A serine marks this site on bacterial signal peptidase I, an enzyme that uses it, together with a lysine, to cut signal peptides from exported proteins. The binder is a 120-residue nanobody, numbered sequentially rather than by an antibody scheme.

Target: MAATAKKDGVWETVKTVVYALLIAGIFRTLFFQPFWIPSGSMKDTLLIGDFLFVNKMAYGYSRHSCPFSMCPFSGRIFGDAPDRGDVVVFRHPVNGQDFIKRVVALPGDTVQMREGVLYINGDAAQLTAEPPFEETYDRQGPAGHLPRCSNAPVGQGGTCEKERFTEALPGGVTHSILNIEDGSRGDNTPEFTVPDEHVFVMGDNRDNSVDSRFPQSIGGVGFVPFENLLGRADRVIFSSAGQRMVYFWTWRSDRFFERID

Starting nanobody: QVKLQQSGGGLVQPGGSLRLSCAASESFTRNNEMGWYRQAPGNQRELVATIIGDGTADYADSVKGRFTISRDNAKNTVYLQMNNLEPGDTAVYYCNLLDLAFSQEPQEYWGQGTQVTVSS

The two are predicted to dock like this:
Amino acid sequence: MAATAKKDGVWETVKTVVYALLIAGIFRTLFFQPFWIPSGSMKDTLLIGDFLFVNKMAYGYSRHSCPFSMCPFSGRIFGDAPDRGDVVVFRHPVNGQDFIKRVVALPGDTVQMREGVLYINGDAAQLTAEPPFEETYDRQGPAGHLPRCSNAPVGQGGTCEKERFTEALPGGVTHSILNIEDGSRGDNTPEFTVPDEHVFVMGDNRDNSVDSRFPQSIGGVGFVPFENLLGRADRVIFSSAGQRMVYFWTWRSDRFFERID
Amino acid sequence: QVKLQQSGGGLVQPGGSLRLSCAASESFTRNNEMGWYRQAPGNQRELVATIIGDGTADYADSVKGRFTISRDNAKNTVYLQMNNLEPGDTAVYYCNLLDLAFSQEPQEYWGQGTQVTVSS
């Protein structure tokens, strides 16, 4: 009786773990995928250490929706098209890593950067100056990178500043952008035409983002196929400035459940 | 950490020539973009020329036909050959390496700067 009860208890524990893993796998595949913000390319919209669930239902499903990109179909099923201004998580077309950027242009649009100003279909995006973005000059994230500052040099613990603007996209969507320096490589581009079933993405931290402004031939993103979209980022769920989330004194509680615009 | 060491530059008369060099402390990859920028006093830094791993070069309109960018991947060095120099070419010239590496954030490296003066 005791030996049998112990074996049954071990088996029930194994079954519980297996079921929990299967349920988690199904949830991650179909509904929401956890995503920690690893870089500063979406500052100040998203900060390093922000945590969100990717809404996988937003754009439908592709082979990339499954673990290891192993869904047994090509293209997208049940897909809605993305909108300009959506913050998306996508699988990089070349290296297969997951990136987060803002959709600024859709199929058929023309896109060009001219002296740091975004032009869509020949029209300049309206910029409204805002107070500078400020953060502490200190190591950020697991890799411990120091932020880039427009007021460099900045000492350890000093205030790191970046110029900030509100940018208006076609259709009336507005969002924040940052500028660190003028004359950067991405401030001037050729005119792009977005192909069918692709989007053009950019980081909100304009001088500190590898995105669609850079072709894949030089290690950039280029155009992102709809098939590569994993989902939309709608809300920050949790945020920590520290090395571990349990370090409650590093929590950024003002960011909990914050809408991602 | 990539370090860029520039050499060349100096004072020349109009119509003269100079060759700028920029040596990197690490090997170039096919996906690196190297470039030359210049900044005259009171002006913003402007792009002069770029070159990528396959040898494709692009030039600012003000220097087309006079300047030639080249790279030697075996020596990890990029060159700017400047011919038929004009007083308007007077500036501090900066070497740039852009390393994107399919990353989320760019890595950008600058040389120390080299003065080029074209005196009339």

All structures here are computed, as is every verdict on whether binding rises, falls or holds; nothing is measured.

At the start, the binder's CDR3 loop lies by that serine, target S39, and along target N208 to V210, while CDR1 and CDR2 meet target I218. Each mutant is built on and compared with the working design, the best so far.

## Mutant 1

Q: Are N31H, S103G and E105D predicted to improve binding, or are they a liability?

A: Neither; they are about neutral and are not kept. Binder H31 loses the asparagine's hydrogen bond to the target's S217 backbone. The shorter D105 gives up target S39 and G40 but hydrogen-bonds to N208, perhaps in compensation. Position 103 touches the target only lightly either way.

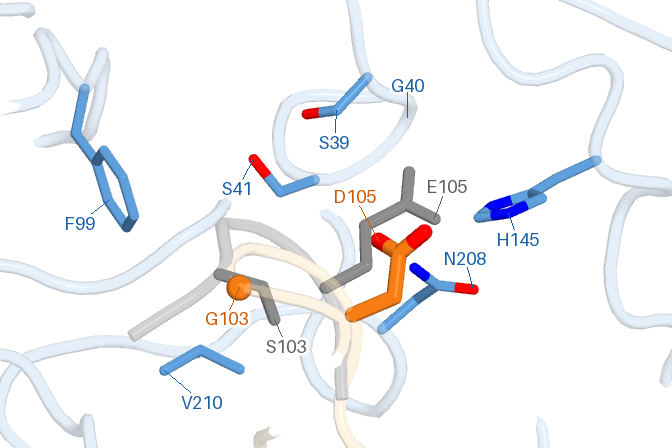
E105D and S103G near target S39, F99 and N208, with old side chains gray, new ones orange and target residues blue. These views use one predicted model apiece and draw its polar contacts as dashes; only those that persist from model to model count as bonds in the text.

## Mutant 2

Q: Does the L100G, P106V mutant enhance predicted binding?

A: No, it reduces it, and is set aside. Binder L100 lies against target V210, F214, I218 and G219, a largely nonpolar patch that glycine has no side chain to cover. V106 gains a backbone hydrogen bond with target N208 but loses proline's packing on S209 and V210. Either loss could be responsible.

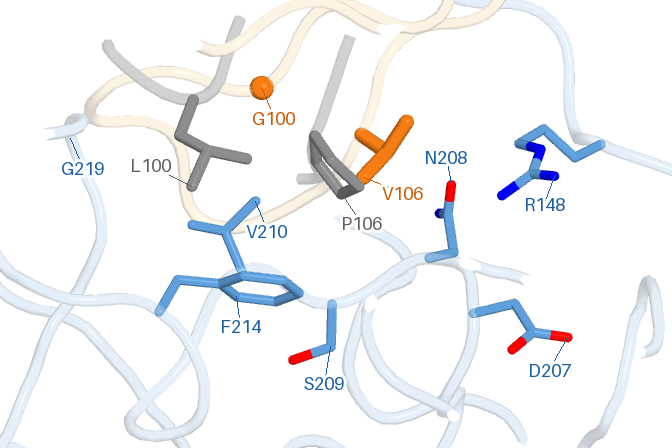
P106V and L100G beside target N208, V210 and F214.

## Mutant 3

Q: Do S103G and Q107R make the nanobody a weaker binder in the model?

A: No, a stronger one, and this becomes the working design. G103 still only brushes the target, and R107 grazes target H145 where glutamine made no lasting contact. Nearby, binder Q104 gains a hydrogen bond to the target's I100 backbone, and binder E105 one to target N208. The loop may settle better, though neither substitution can be credited alone.

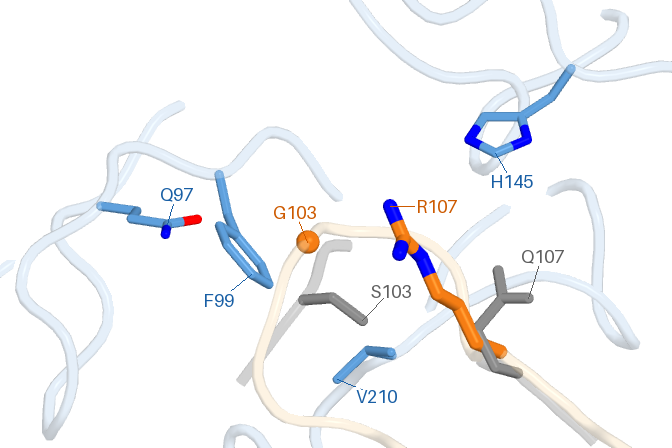
S103G and Q107R near target F99, V210 and H145.

## Mutant 4

Q: Is the G103T, Q104V mutant expected to out-bind the working design?

A: No, it falls short. T103 adds no firm contact. V104 keeps the backbone pairing with target V210 and rests on S39, but loses glutamine's packing on target F99 and the hydrogen bonds to I100 and K101. A short nonpolar side chain probably suits these polar partners poorly.

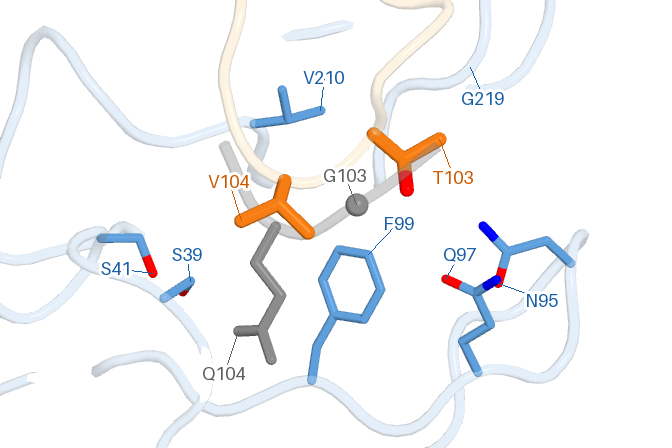
Q104V and G103T near target S39, F99 and V210.

## Mutant 5

Q: Good or bad for predicted binding: I52T, F102H and E108R?

A: Neither, so the working design stands. Binder T52 packs on target I218 as isoleucine does, and position 102 goes from scant contact to none. R108 trades one like-charged neighbor, target E181, for another, R148, while hydrogen-bonding to the D207 backbone. With both charges nearby, reversing this one may gain little.

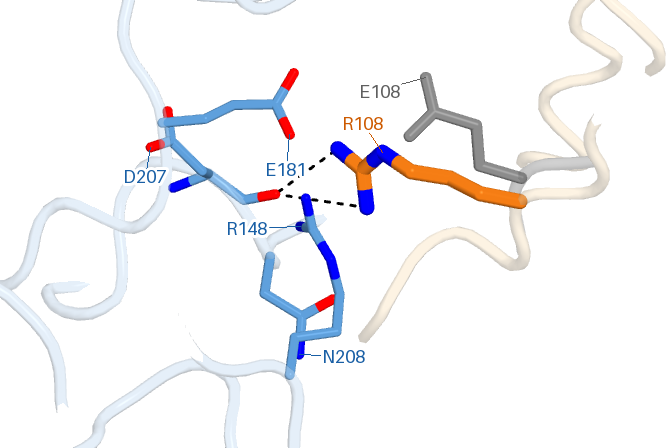
E108R among target R148, E181 and D207.

## Mutant 6

Q: In the computational model, do E105P and E108S tighten or loosen the complex?

A: They loosen it and are dropped. Binder P105 packs on target R148 and N208 but cannot make glutamate's hydrogen bonds to G40 and N208. S108 picks up target S184 and R185. The whole binder shifts, which suggests a lost anchor but makes blame hard to assign.

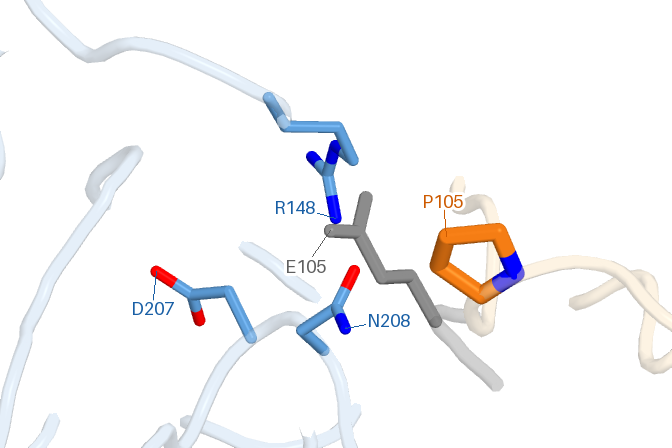
E105P near target R148 and N208, with the old binder laid onto the new pose.

## Mutant 7

Q: Do N31M and E105N improve modelled binding, or are they a liability?

A: They are a serious liability and are discarded. Binder M31 packs on target I218, as asparagine does. N105 keeps only the packing on target N208, losing S39 and the hydrogen bonds, while binder Q104 lets go of target I100 and K101. The damage seems to center on CDR3.

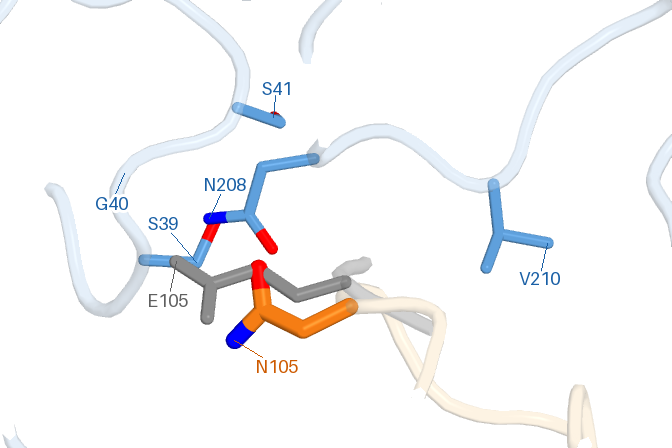
E105N near target S39, G40 and N208.

## Mutant 8

Q: Does the A101R, Q104I, P106Y mutant enhance computed binding?

A: No, it reduces it, so nothing carries forward. Binder R101 finds no stable partner. Y106 reaches target D207 and F214 but leaves N208. I104 preserves the backbone hydrogen bonds, yet its nonpolar side chain cannot bond to target I100, a possible cost shared with valine.

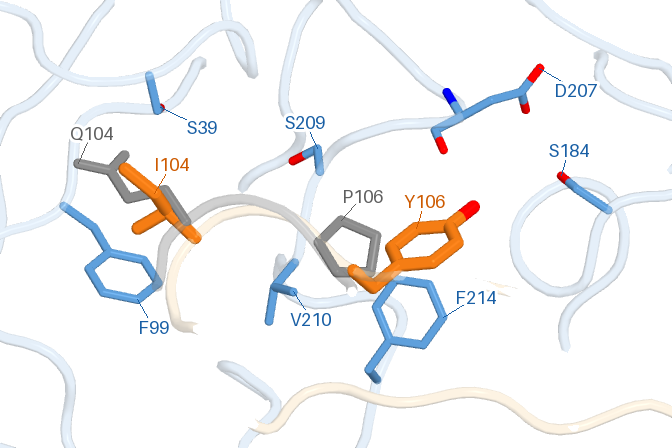
Q104I and P106Y near target F99, D207 and F214.

## Mutant 9

Q: Are R30S, N31F and R107E predicted to make a weaker binder?

A: Yes, weaker, and the working design stays. Binder F31 spreads across target S217 to G219, while positions 30 and 107 remain marginal contacts. Binder Q104 loses its bond to target I100, but binder F102 gains contacts, so the interface offers no clear explanation.

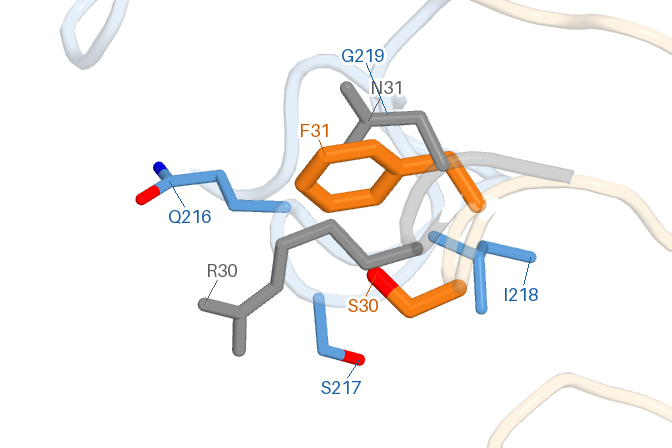
N31F and R30S beside target S217, I218 and G219.

## Mutant 10

Q: In the model, can the I52M, E105N, P106I mutant out-bind the working design?

A: No, it falls far short. Binder M52 leaves target I218 for P215, and I106 swaps target V210 for F214. N105 abandons target S39, G40 and N208 for H145, and binder Q104 again loses target I100 and K101. A second large drop with E105N casts suspicion on it. Since aspartate is tolerated in mutant 1, the negative charge may matter.

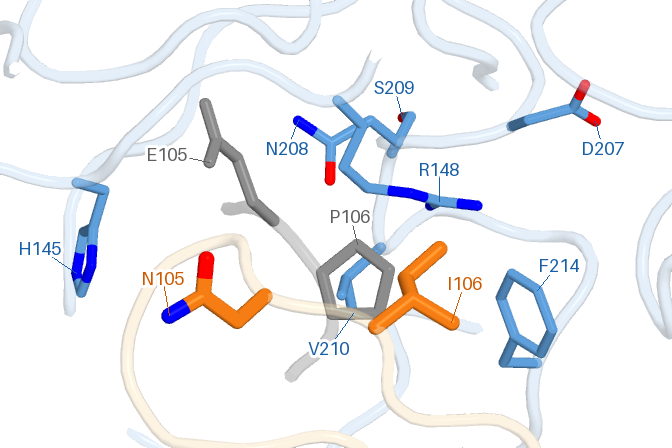
P106I and E105N near target H145, N208 and F214.

## Mutant 11

Q: Good or bad for expected binding: G53Y and F102G?

A: Good, and both join the working design. Binder Y53 brings a ring lightly against target S217, where glycine has no steady contact. G102 removes a ring that by now only skims target Q97. Such small contact changes leave the gain unexplained, though glycine may let CDR3 bend more easily.

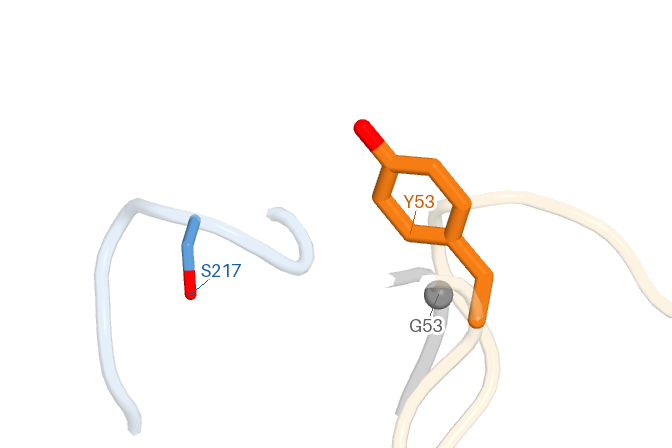
G53Y beside target S217.

## Mutant 12

Q: Do L100P and P106A tighten or loosen the modelled complex?

A: They loosen it greatly and are not kept. Binder P100 loses leucine's packing on target F214, I218 and G219, and A106 merely skims the N208 to V210 stretch that proline covers. As in mutant 2, both positions lose packing together, so their shares cannot be separated.

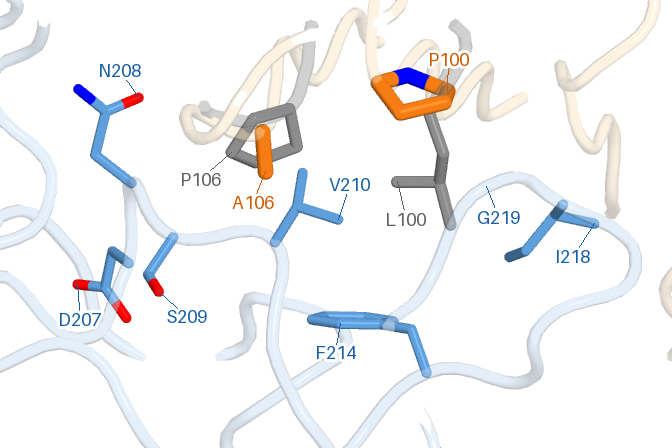
P106A and L100P near target V210, F214 and I218.

## Mutant 13

Q: Are L100M, G103Y and Q104I an improvement in predicted binding, or a liability?

A: A liability, so the working design holds. Binder M100 covers leucine's patch plus target V210, and Y103 packs on target N95, F99 and G219. However, I104 makes none of glutamine's hydrogen bonds, and binder E105 slips off target S39 and G40. The added packing apparently cannot replace this polar network.

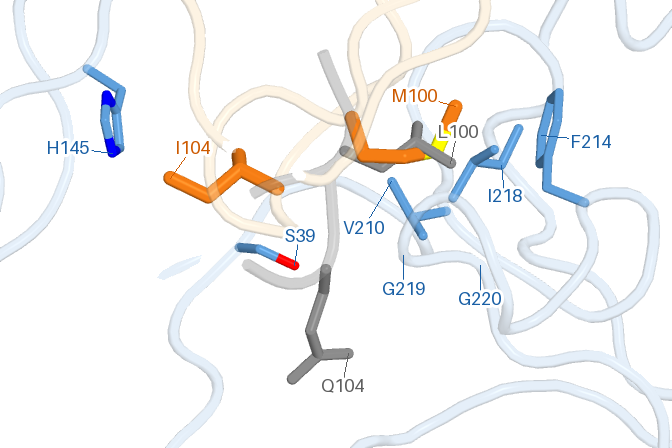
Q104I and L100M near target S39, V210 and F214.

## Mutant 14

Q: Does the M34I, L98M, E108D mutant enhance predicted binding?

A: Yes, and it becomes the working design. Binder position 34 stays clear of the target, and M98 packs on target R185 and F214 as leucine does. The shorter D108 gives up a salt bridge with target R148 but escapes the like charge of E181. That relief may help, but the contacts do not single out a cause.

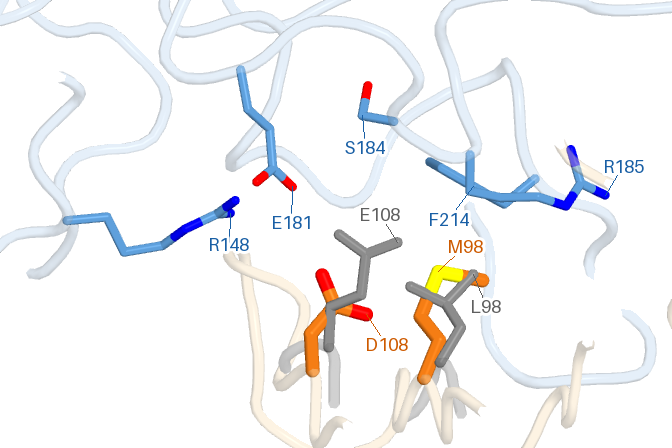
L98M and E108D near target R148, E181, R185 and F214.

## What this target wants

Mutant 14 is the best design overall, with a confidently modelled interface and far better predicted binding than the start. It carries M34I, G53Y, L98M, F102G, S103G, Q107R and E108D.

Final nanobody: QVKLQQSGGGLVQPGGSLRLSCAASESFTRNNEIGWYRQAPGNQRELVATIIYDGTADYADSVKGRFTISRDNAKNTVYLQMNNLEPGDTAVYYCNLMDLAGGQEPRDYWGQGTQVTVSS

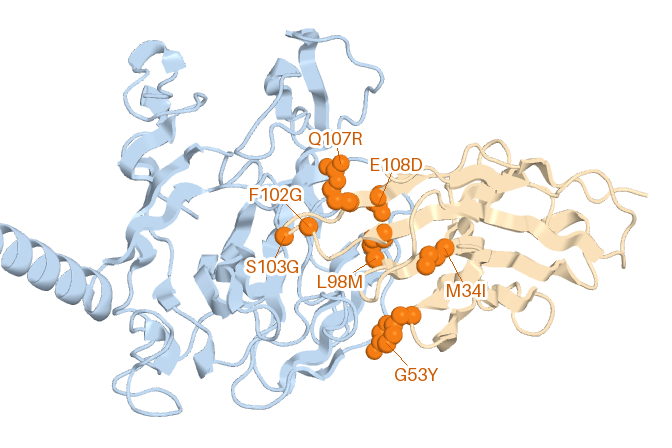
The whole final complex, target pale blue and binder pale orange, with side chains that differ from the start as orange spheres.

Although no substitution is tested alone, the predictions favor a polar core in CDR3. Binder Q104 hydrogen-bonds to target I100, K101 and V210, while an acidic residue at 105, here glutamate, meets target S39, G40 and N208.

Around that core, they favor nonpolar packing: binder P106 along target N208 to V210, leucine at 100 on target F214 and I218, and methionine or leucine at 98 on target R185 and F214. In the final model, binder N31, I52 and Y53 gather around target I218. Binder E33 and R45 form salt bridges with target R185 and E181, and binder R107 hydrogen-bonds to target H145. Glycine suits binder positions 102 and 103.

The predictions argue against valine or isoleucine at binder position 104, asparagine or proline at 105, glycine or proline at 100, and replacing P106. Extra packing is not expected to help when it costs the hydrogen bonds of binder Q104 and E105.